The target was a bacterial pentapeptide repeat-containing protein. Its binding site lay across loops that mix aromatic and aliphatic side chains with polar and charged ones, and the binder was a nanobody.

Target sequence: MAENYSHQDMRGKDLSGKDLRGVDASYCHFEGANLEGANLSSGMLYGAYLTGANLTRARLRYVNMTYGELAGANLTDADLTGSILTGANMEGTILTGAILTDMIGYQPPEAEA

Starting nanobody: QVQLQESGGGLVQPGGSLRLSCAASGSVDIIFIYGWYRQPPGKQREWVATISIYGGTDYADSVKGRFAISRDNAKNTVYLQMNDLKPEDTAVYYCNANWAGGNSWGQGTQVTVSS

In silico complex, binder last:
């Protein structure tokens, strides 16, 4: 079921483990939200505000995150397969253990090694 | 700017098949992700299927095994093959296209499954 969160204020909300496949969350405010283990696959997060959000182990397969604000978001062990990150702000984003297969529009720093 | 045009909707008996098409045109970069959505009468729009440029697919549980999404990148076209149609599949079907600069929705095509 596709929910419409477009332009909604979800800051600080606990959405952990929720099945949000196909959600329209364009321009949604998720700053500081808990999305741990949430399934956002096939969703639209175009221009979404995810600063400091907890996306640990989230499923984000085939998600349009173009121009998303992800500064400081925690994507530890998240699955970003096939997602679009063109123009996203990834400053300070944690990608430890994340699956980045077929990801579009962002080259994560690999200089940690 | 991407323009999307759906076609292939219509009236069909239960158990029948339809193939929807959605052609993308306009000044657009590569379309990385297509989706199909539907809006049943009196209900909110719901996600149906997704296909990536690399061929990865995903489906809503209600259509798995009956619907198949495919794409022809040379024609900038996405398809939805709908088999074993049920009255519950009656809806306006929308395509959605996603590229680096944005996304677009089609205007929809009506599918009616009526006994």
């Amino acid at each position: 079921m596709a929910e419409n969160y477009s332009h909604q204020d979800m800051r600080g909300k606990d959405l952990s483990g929720k099945d949000l496949r196909g959600v329209d969350a364009s321009y949604c405010h998720f700053e500081g939200a808990n999305l741990e283990g949430a399934n956002l696959s096939s969703g639209m997060l175009y221009g979404a505000y995810l600063t400091g959000a907890n996306l640990t182990r989230a499923r984000l397969r085939y998600v349009n995150m173009t121009y998303g604000e992800l500064a400081g978001a925690n994507l530890t062990d998240a699955d970003l397969t096939g997602s679009i990150l063109t123009g996203a702000n990834m400053e300070g984003t944690i990608l430890t253990g994340a699956i980045l297969t077929d990801m579009i529009g962002y080259q994560p720093p690999e200089a940690e090694a | 700017q991407v323009q999307l045009q759906e076609s292939g909707g219509g009236l069909v008996q239960p158990g029948g098949s339809l193939r929807l098409s959605c052609a993308a045109s306009g000044s657009v970069d590569i379309i990385f992700i297509y989706g199909w959505y539907r809006q049943p009468p009196g209900k909110q729009r719901e996600w149906v299927a997704t296909i990536s440029i690399y061929g990865g697919t995903d489906y809503a549980d209600s259509v798995k095994g009956r619907f198949a999404i495919s794409r022809d990148n040379a024609k900038n076209t996405v398809y939805l093959q709908m088999n074993d149609l049920k009255p519950e599949d009656t809806a306006v079907y929308y395509c959605n296209a996603n590229w680096a600069g944005g996304n677009s929705w089609g205007q929809g095509t009506q599918v009616t499954v009526s006994s």

Nothing was measured in a laboratory: every structure and outcome was computed. Residues are numbered sequentially along each chain, not by an antibody scheme. The starting nanobody served as the first lead.

## Trial 1: S52F and N103G

The binder's Ser52, in CDR2, rested against target Tyr62, while Asn103, in CDR3, grazed target Met44, Tyr46 and Asn64. In this variant, predicted recognition of the target was better, and it became the current lead. Phe52 kept Tyr62 and added target Gly82, Asp102 and Ile104, while the binder's Gly102 backbone gained a hydrogen bond to target Asn64. The ring plausibly covered more surface, though either replacement could have contributed.

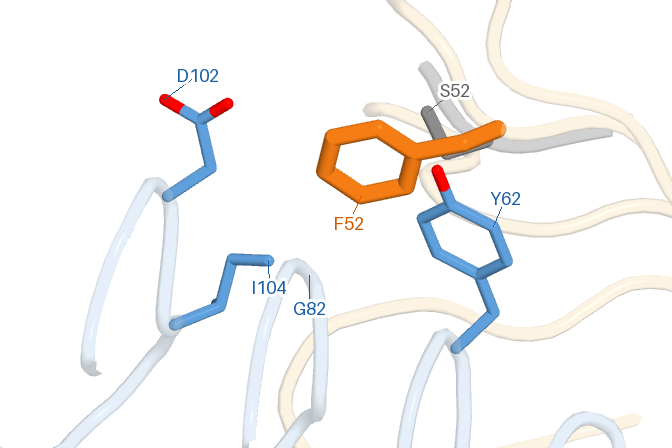
S52F, with the old side chain gray, the new one orange, and target Tyr62, Gly82, Asp102 and Ile104 blue. These views use one predicted model apiece and draw its polar contacts as dashes; the text counts only contacts that most of the models share.

## Trial 2: Y54A

Tyr54, in CDR2, leaned on target Asp102. What Y54A did to modelled binding was leave it about the same, so the lead stood. Alanine made no steady contact, suggesting that the ring had added little.

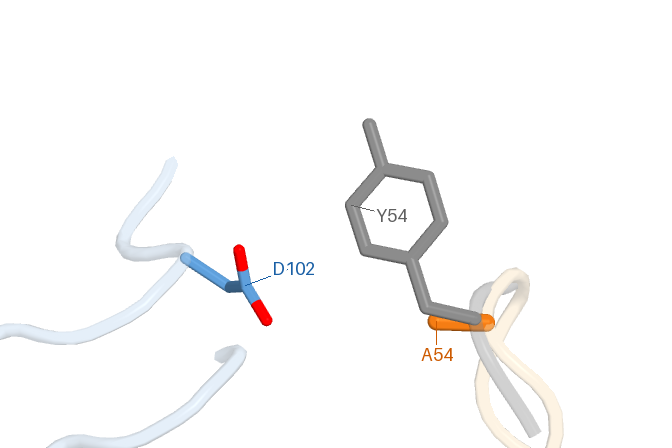
Y54A beside target Asp102.

## Trial 3: T50H and F52S

Thr50, in CDR2, hydrogen-bonded to target Ser42 and, like Phe52, touched target Tyr62. This pair greatly weakened predicted affinity. The nanobody could not be placed reliably; crowding by histidine and loss of the phenyl ring were both possible causes.

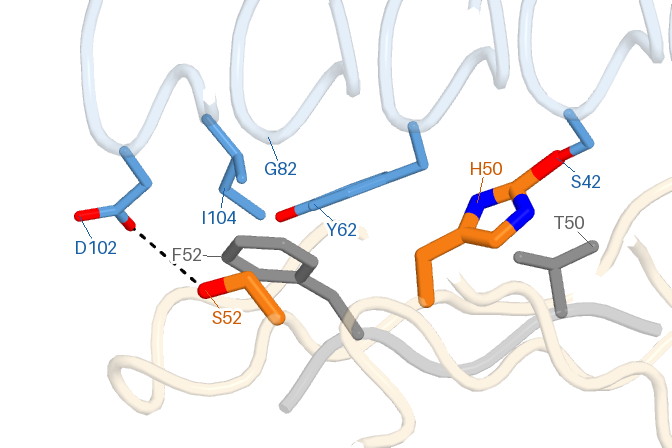
T50H and F52S with target Ser42, Tyr62 and Ile104.

## Trial 4: F52M and Y59E

Phe52 reached from target Tyr62 to Ile104, and CDR2's Tyr59 brushed target Arg21. In this variant, computed recognition was poorer. Met52 retained target Tyr62 and Gly82 but lost Asp102 and Ile104, and Glu59 found no steady partner. A flexible chain may have covered this patch less well than a flat ring.

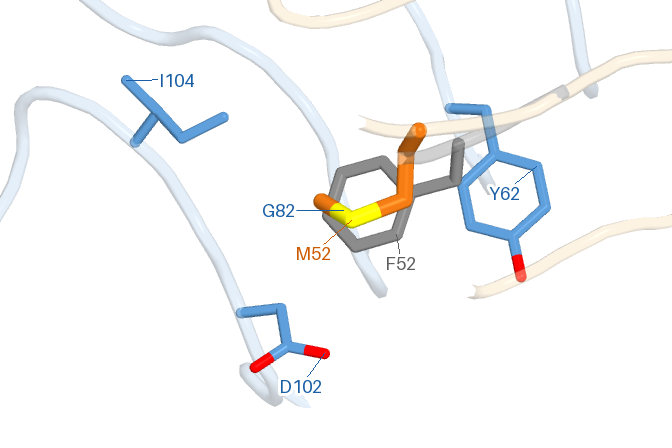
F52M with target Tyr62, Gly82, Asp102 and Ile104.

## Trial 5: G101H

Gly101, in CDR3, skimmed several target residues, including Thr66, Tyr67 and Thr86. G101H left expected binding about as it was and was not kept. Histidine settled against Thr86, which also gained a hydrogen bond from the binder's Ala100 backbone. These contacts brought no evident benefit.

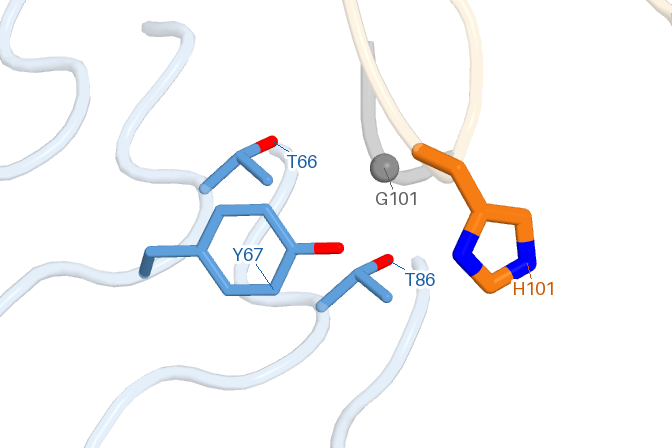
G101H near target Thr66, Tyr67 and Thr86.

## Trial 6: I33L

Ile33, in CDR1, lay against target Tyr62 and Ile84. The replacement sharply reduced predicted affinity, leaving no trustworthy arrangement to inspect. Since leucine is similarly hydrophobic but branches farther from the backbone, shape probably mattered here.

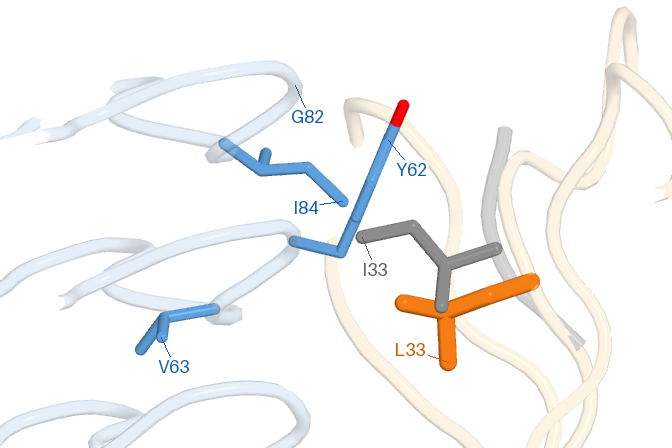
I33L among target Tyr62, Val63, Gly82 and Ile84.

## Trial 7: F52L and G101D

The binder's Phe52 covered the patch around target Tyr62, and Gly101 lightly touched target Thr86 and its neighbours. Modelled recognition was far poorer in this variant, with no dependable docking. Losing the aromatic face or bringing a charge into the interface might each have been costly.

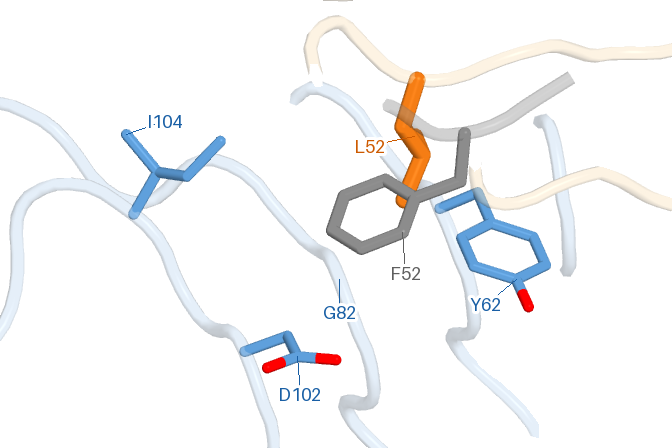
F52L with target Tyr62, Gly82, Asp102 and Ile104.

## Trial 8: T50V and F52P

The binder's Thr50 and Phe52 both met target Tyr62, with Thr50 also bonded to target Ser42. What these replacements did to predicted binding was weaken it severely. No convincing complex emerged. Valine lacks threonine's hydroxyl and proline constrains the backbone, so either could have disrupted CDR2's fit.

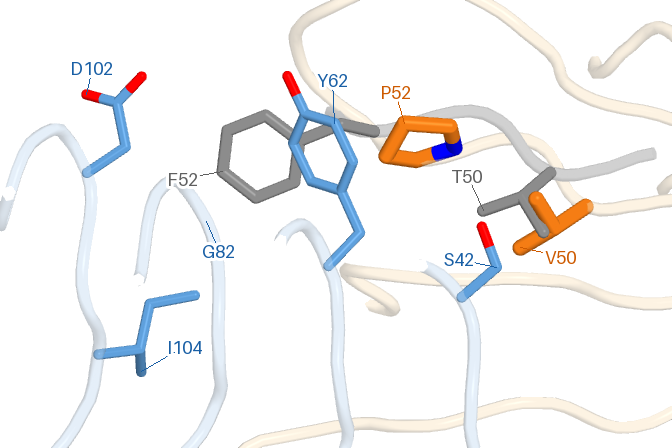
T50V and F52P with target Ser42, Tyr62 and Ile104.

## Trial 9: F52L and G56Y

Phe52 pressed on target Tyr62, which CDR2's Gly56 only grazed. The pair cut computed affinity steeply, and the nanobody's placement became uncertain. Leucine had again arrived alongside the loss of a glycine, so its own effect remained unknown.

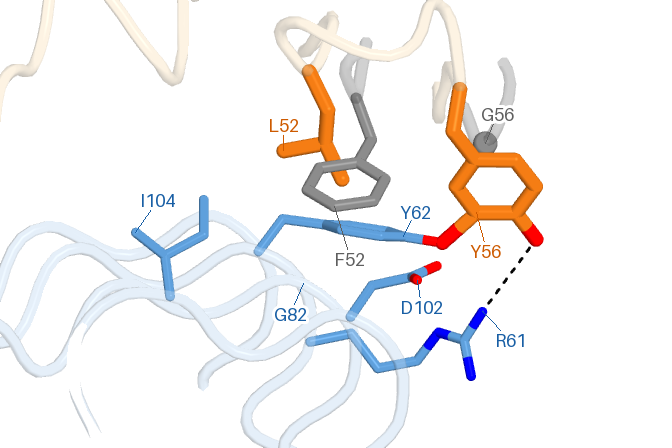
F52L and G56Y near target Arg61, Tyr62 and Ile104.

## Trial 10: F32M and F52N

Phe32, in CDR1, sat on target Ile84 and Ile104, sharing the latter with Phe52. In this variant, predicted recognition was much poorer, and no reliable binding mode remained. Removing both rings probably left this hydrophobic surface poorly matched.

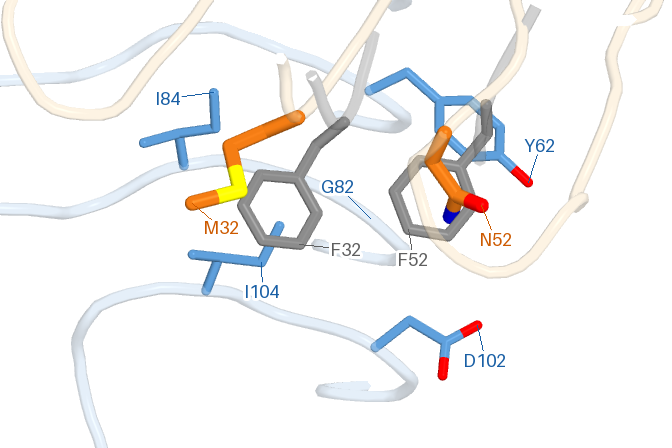
F32M and F52N with target Tyr62, Ile84 and Ile104.

## Trial 11: F32G and G102Y

The binder's Phe32 touched those same isoleucines, and its Gly102 backbone bonded to target Asn64. Together the replacements greatly weakened modelled binding. The contacts could not be read with confidence; a gap at position 32 or excess bulk at 102 might have been responsible.

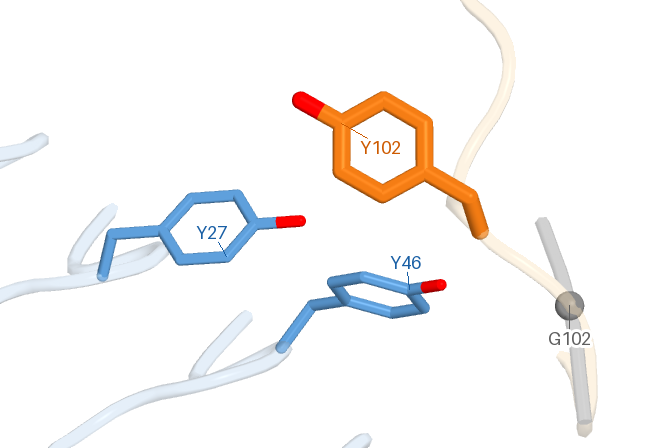
G102Y near target Tyr27 and Tyr46.

## Trial 12: F32Y and Y54K

The binder's Phe32 lay on target Ile84 and Ile104, and Tyr54 on target Asp102. This pair improved predicted affinity and joined the current lead. Lys54 formed a salt bridge with Asp102, while Tyr32 kept Ile104 but lost Ile84. Charge pairing was a likely explanation, although neither replacement was tested alone.

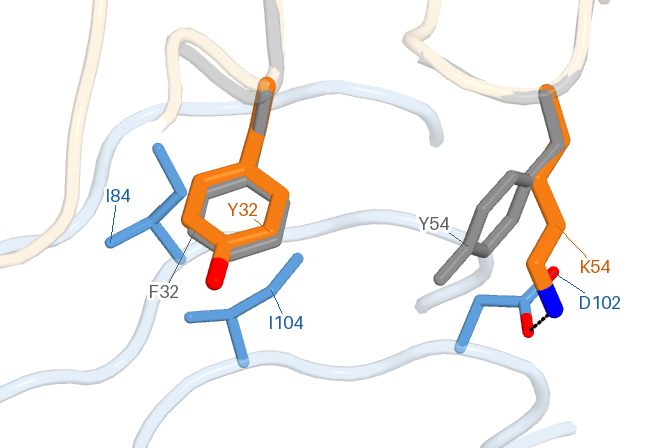
F32Y and Y54K with target Ile84, Asp102 and Ile104.

## Trial 13: F52I and A100T

Phe52 now touched target Tyr62, Gly82 and Asp102, while CDR3's Ala100 skimmed target Ile84, Thr86 and Ile104. In this variant, computed recognition was far poorer. Ile52 retained only Tyr62, and the binder's Asp58 lost its salt bridge to target Arg21. Thr100 gained firmer contact with Thr86, apparently too little to compensate.

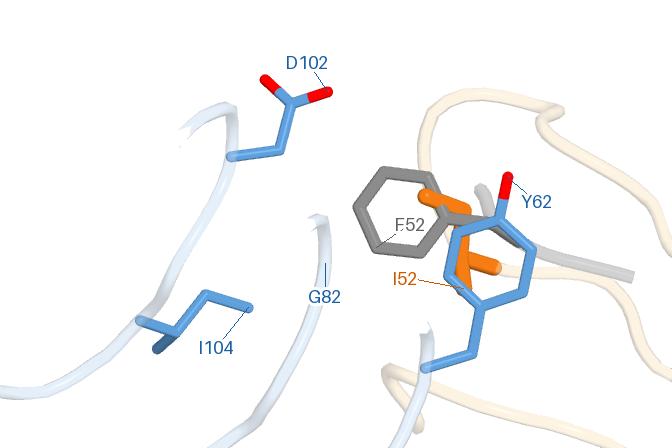
F52I with target Tyr62, Gly82, Asp102 and Ile104.

## Trial 14: G102L

The binder's Gly102 held target Asn64 through a backbone hydrogen bond. What G102L did to predicted binding was strengthen it greatly, and it entered the current lead. Leu102 lay against target Tyr46, and the backbone bond to Asn64 now came from Gly101. The binder's Tyr32 regained target Ile84, and framework Tyr37 bonded to the backbone of target Gly22. Leucine probably gave the tyrosine ring a hydrophobic partner and helped reseat the nanobody.

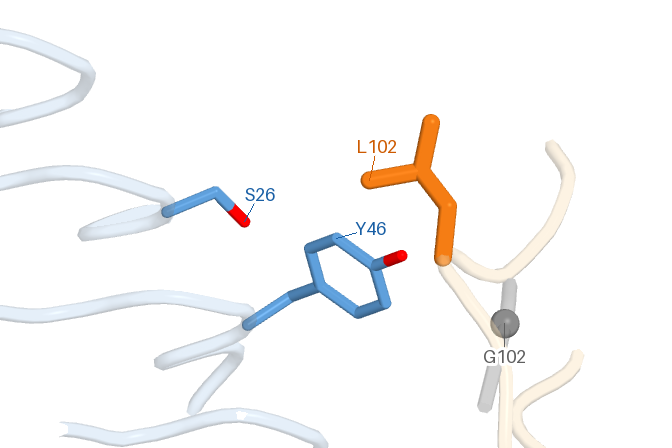
G102L near target Ser26 and Tyr46, with the old binder laid onto the new pose.

## Trial 15: G56Y and G101V

The binder's Gly56 brushed target Tyr62, and its Gly101 backbone bonded to target Asn64. These replacements lowered expected affinity drastically, leaving no credible pose. Position 101 had accepted histidine in an earlier lead, so bulk there was an incomplete explanation. Valine's branching, the reseated loop or Tyr56 could have mattered.

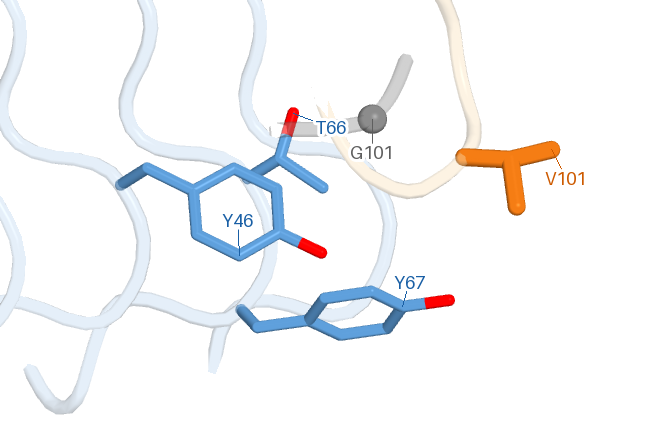
G101V near target Tyr46, Thr66 and Tyr67.

## Trial 16: F52S and G103N

This trial restored two starting residues, replacing Phe52 on the target's Tyr62 patch and Gly103 beside target Asn64. Predicted recognition was far poorer in this variant. Ser52 touched only Tyr62, Asn103 grazed target Tyr46, and the binder's Tyr37 and Gly101 lost their hydrogen bonds. The first trial's pair apparently still supported the wider interface.

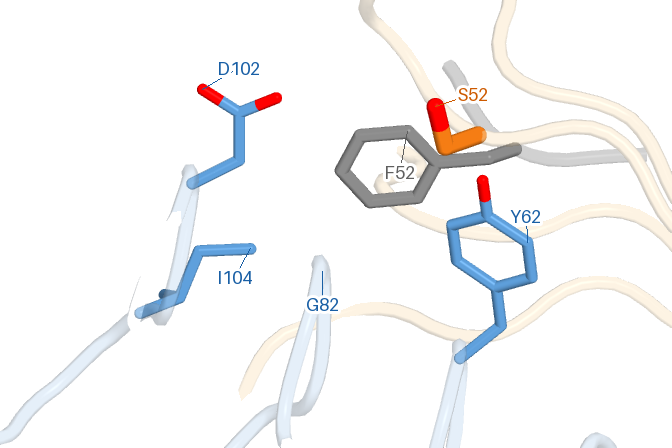
F52S with target Tyr62, Gly82, Asp102 and Ile104.

## The final design and what the target wanted

The best design came from trial 14 and carried F32Y, S52F, Y54K, G102L and N103G. It was predicted to bind far better than the start, with a confidently modelled interface.

Final nanobody: QVQLQESGGGLVQPGGSLRLSCAASGSVDIIYIYGWYRQPPGKQREWVATIFIKGGTDYADSVKGRFAISRDNAKNTVYLQMNDLKPEDTAVYYCNANWAGLGSWGQGTQVTVSS

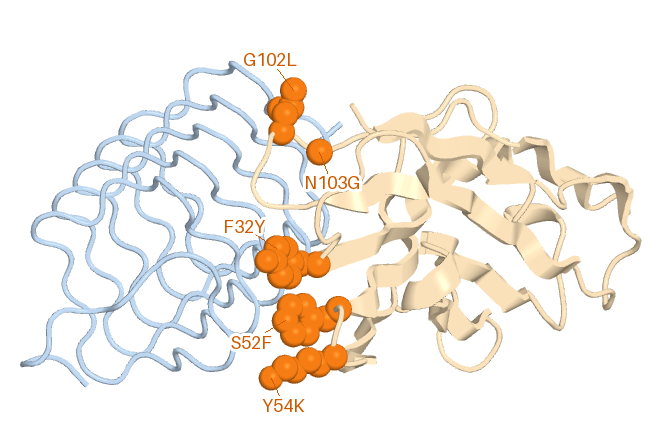
The final complex, with the target pale blue, the binder pale orange, and side chains that differ from the start as orange spheres.

The predictions favored hydrophobic cover over target Tyr62, Ile84 and Ile104, supplied by an aromatic residue at binder position 32, isoleucine at 33 and phenylalanine at 52. The clearest single gain came from leucine at binder position 102, against target Tyr46. The favored design also paired Lys54 with target Asp102, Asp58 and Asp61 with target Arg21, Thr50 with target Ser42, and Asn98 with target Asn64. Framework Tyr37, Trp47 and Trp105 added packing but were never varied.

The predictions argued against leucine at binder position 33. With less certainty, because these replacements came in pairs, they also argued against giving up Phe52, Thr50, Gly56 or the ring at 32, and against aspartate or valine at 101.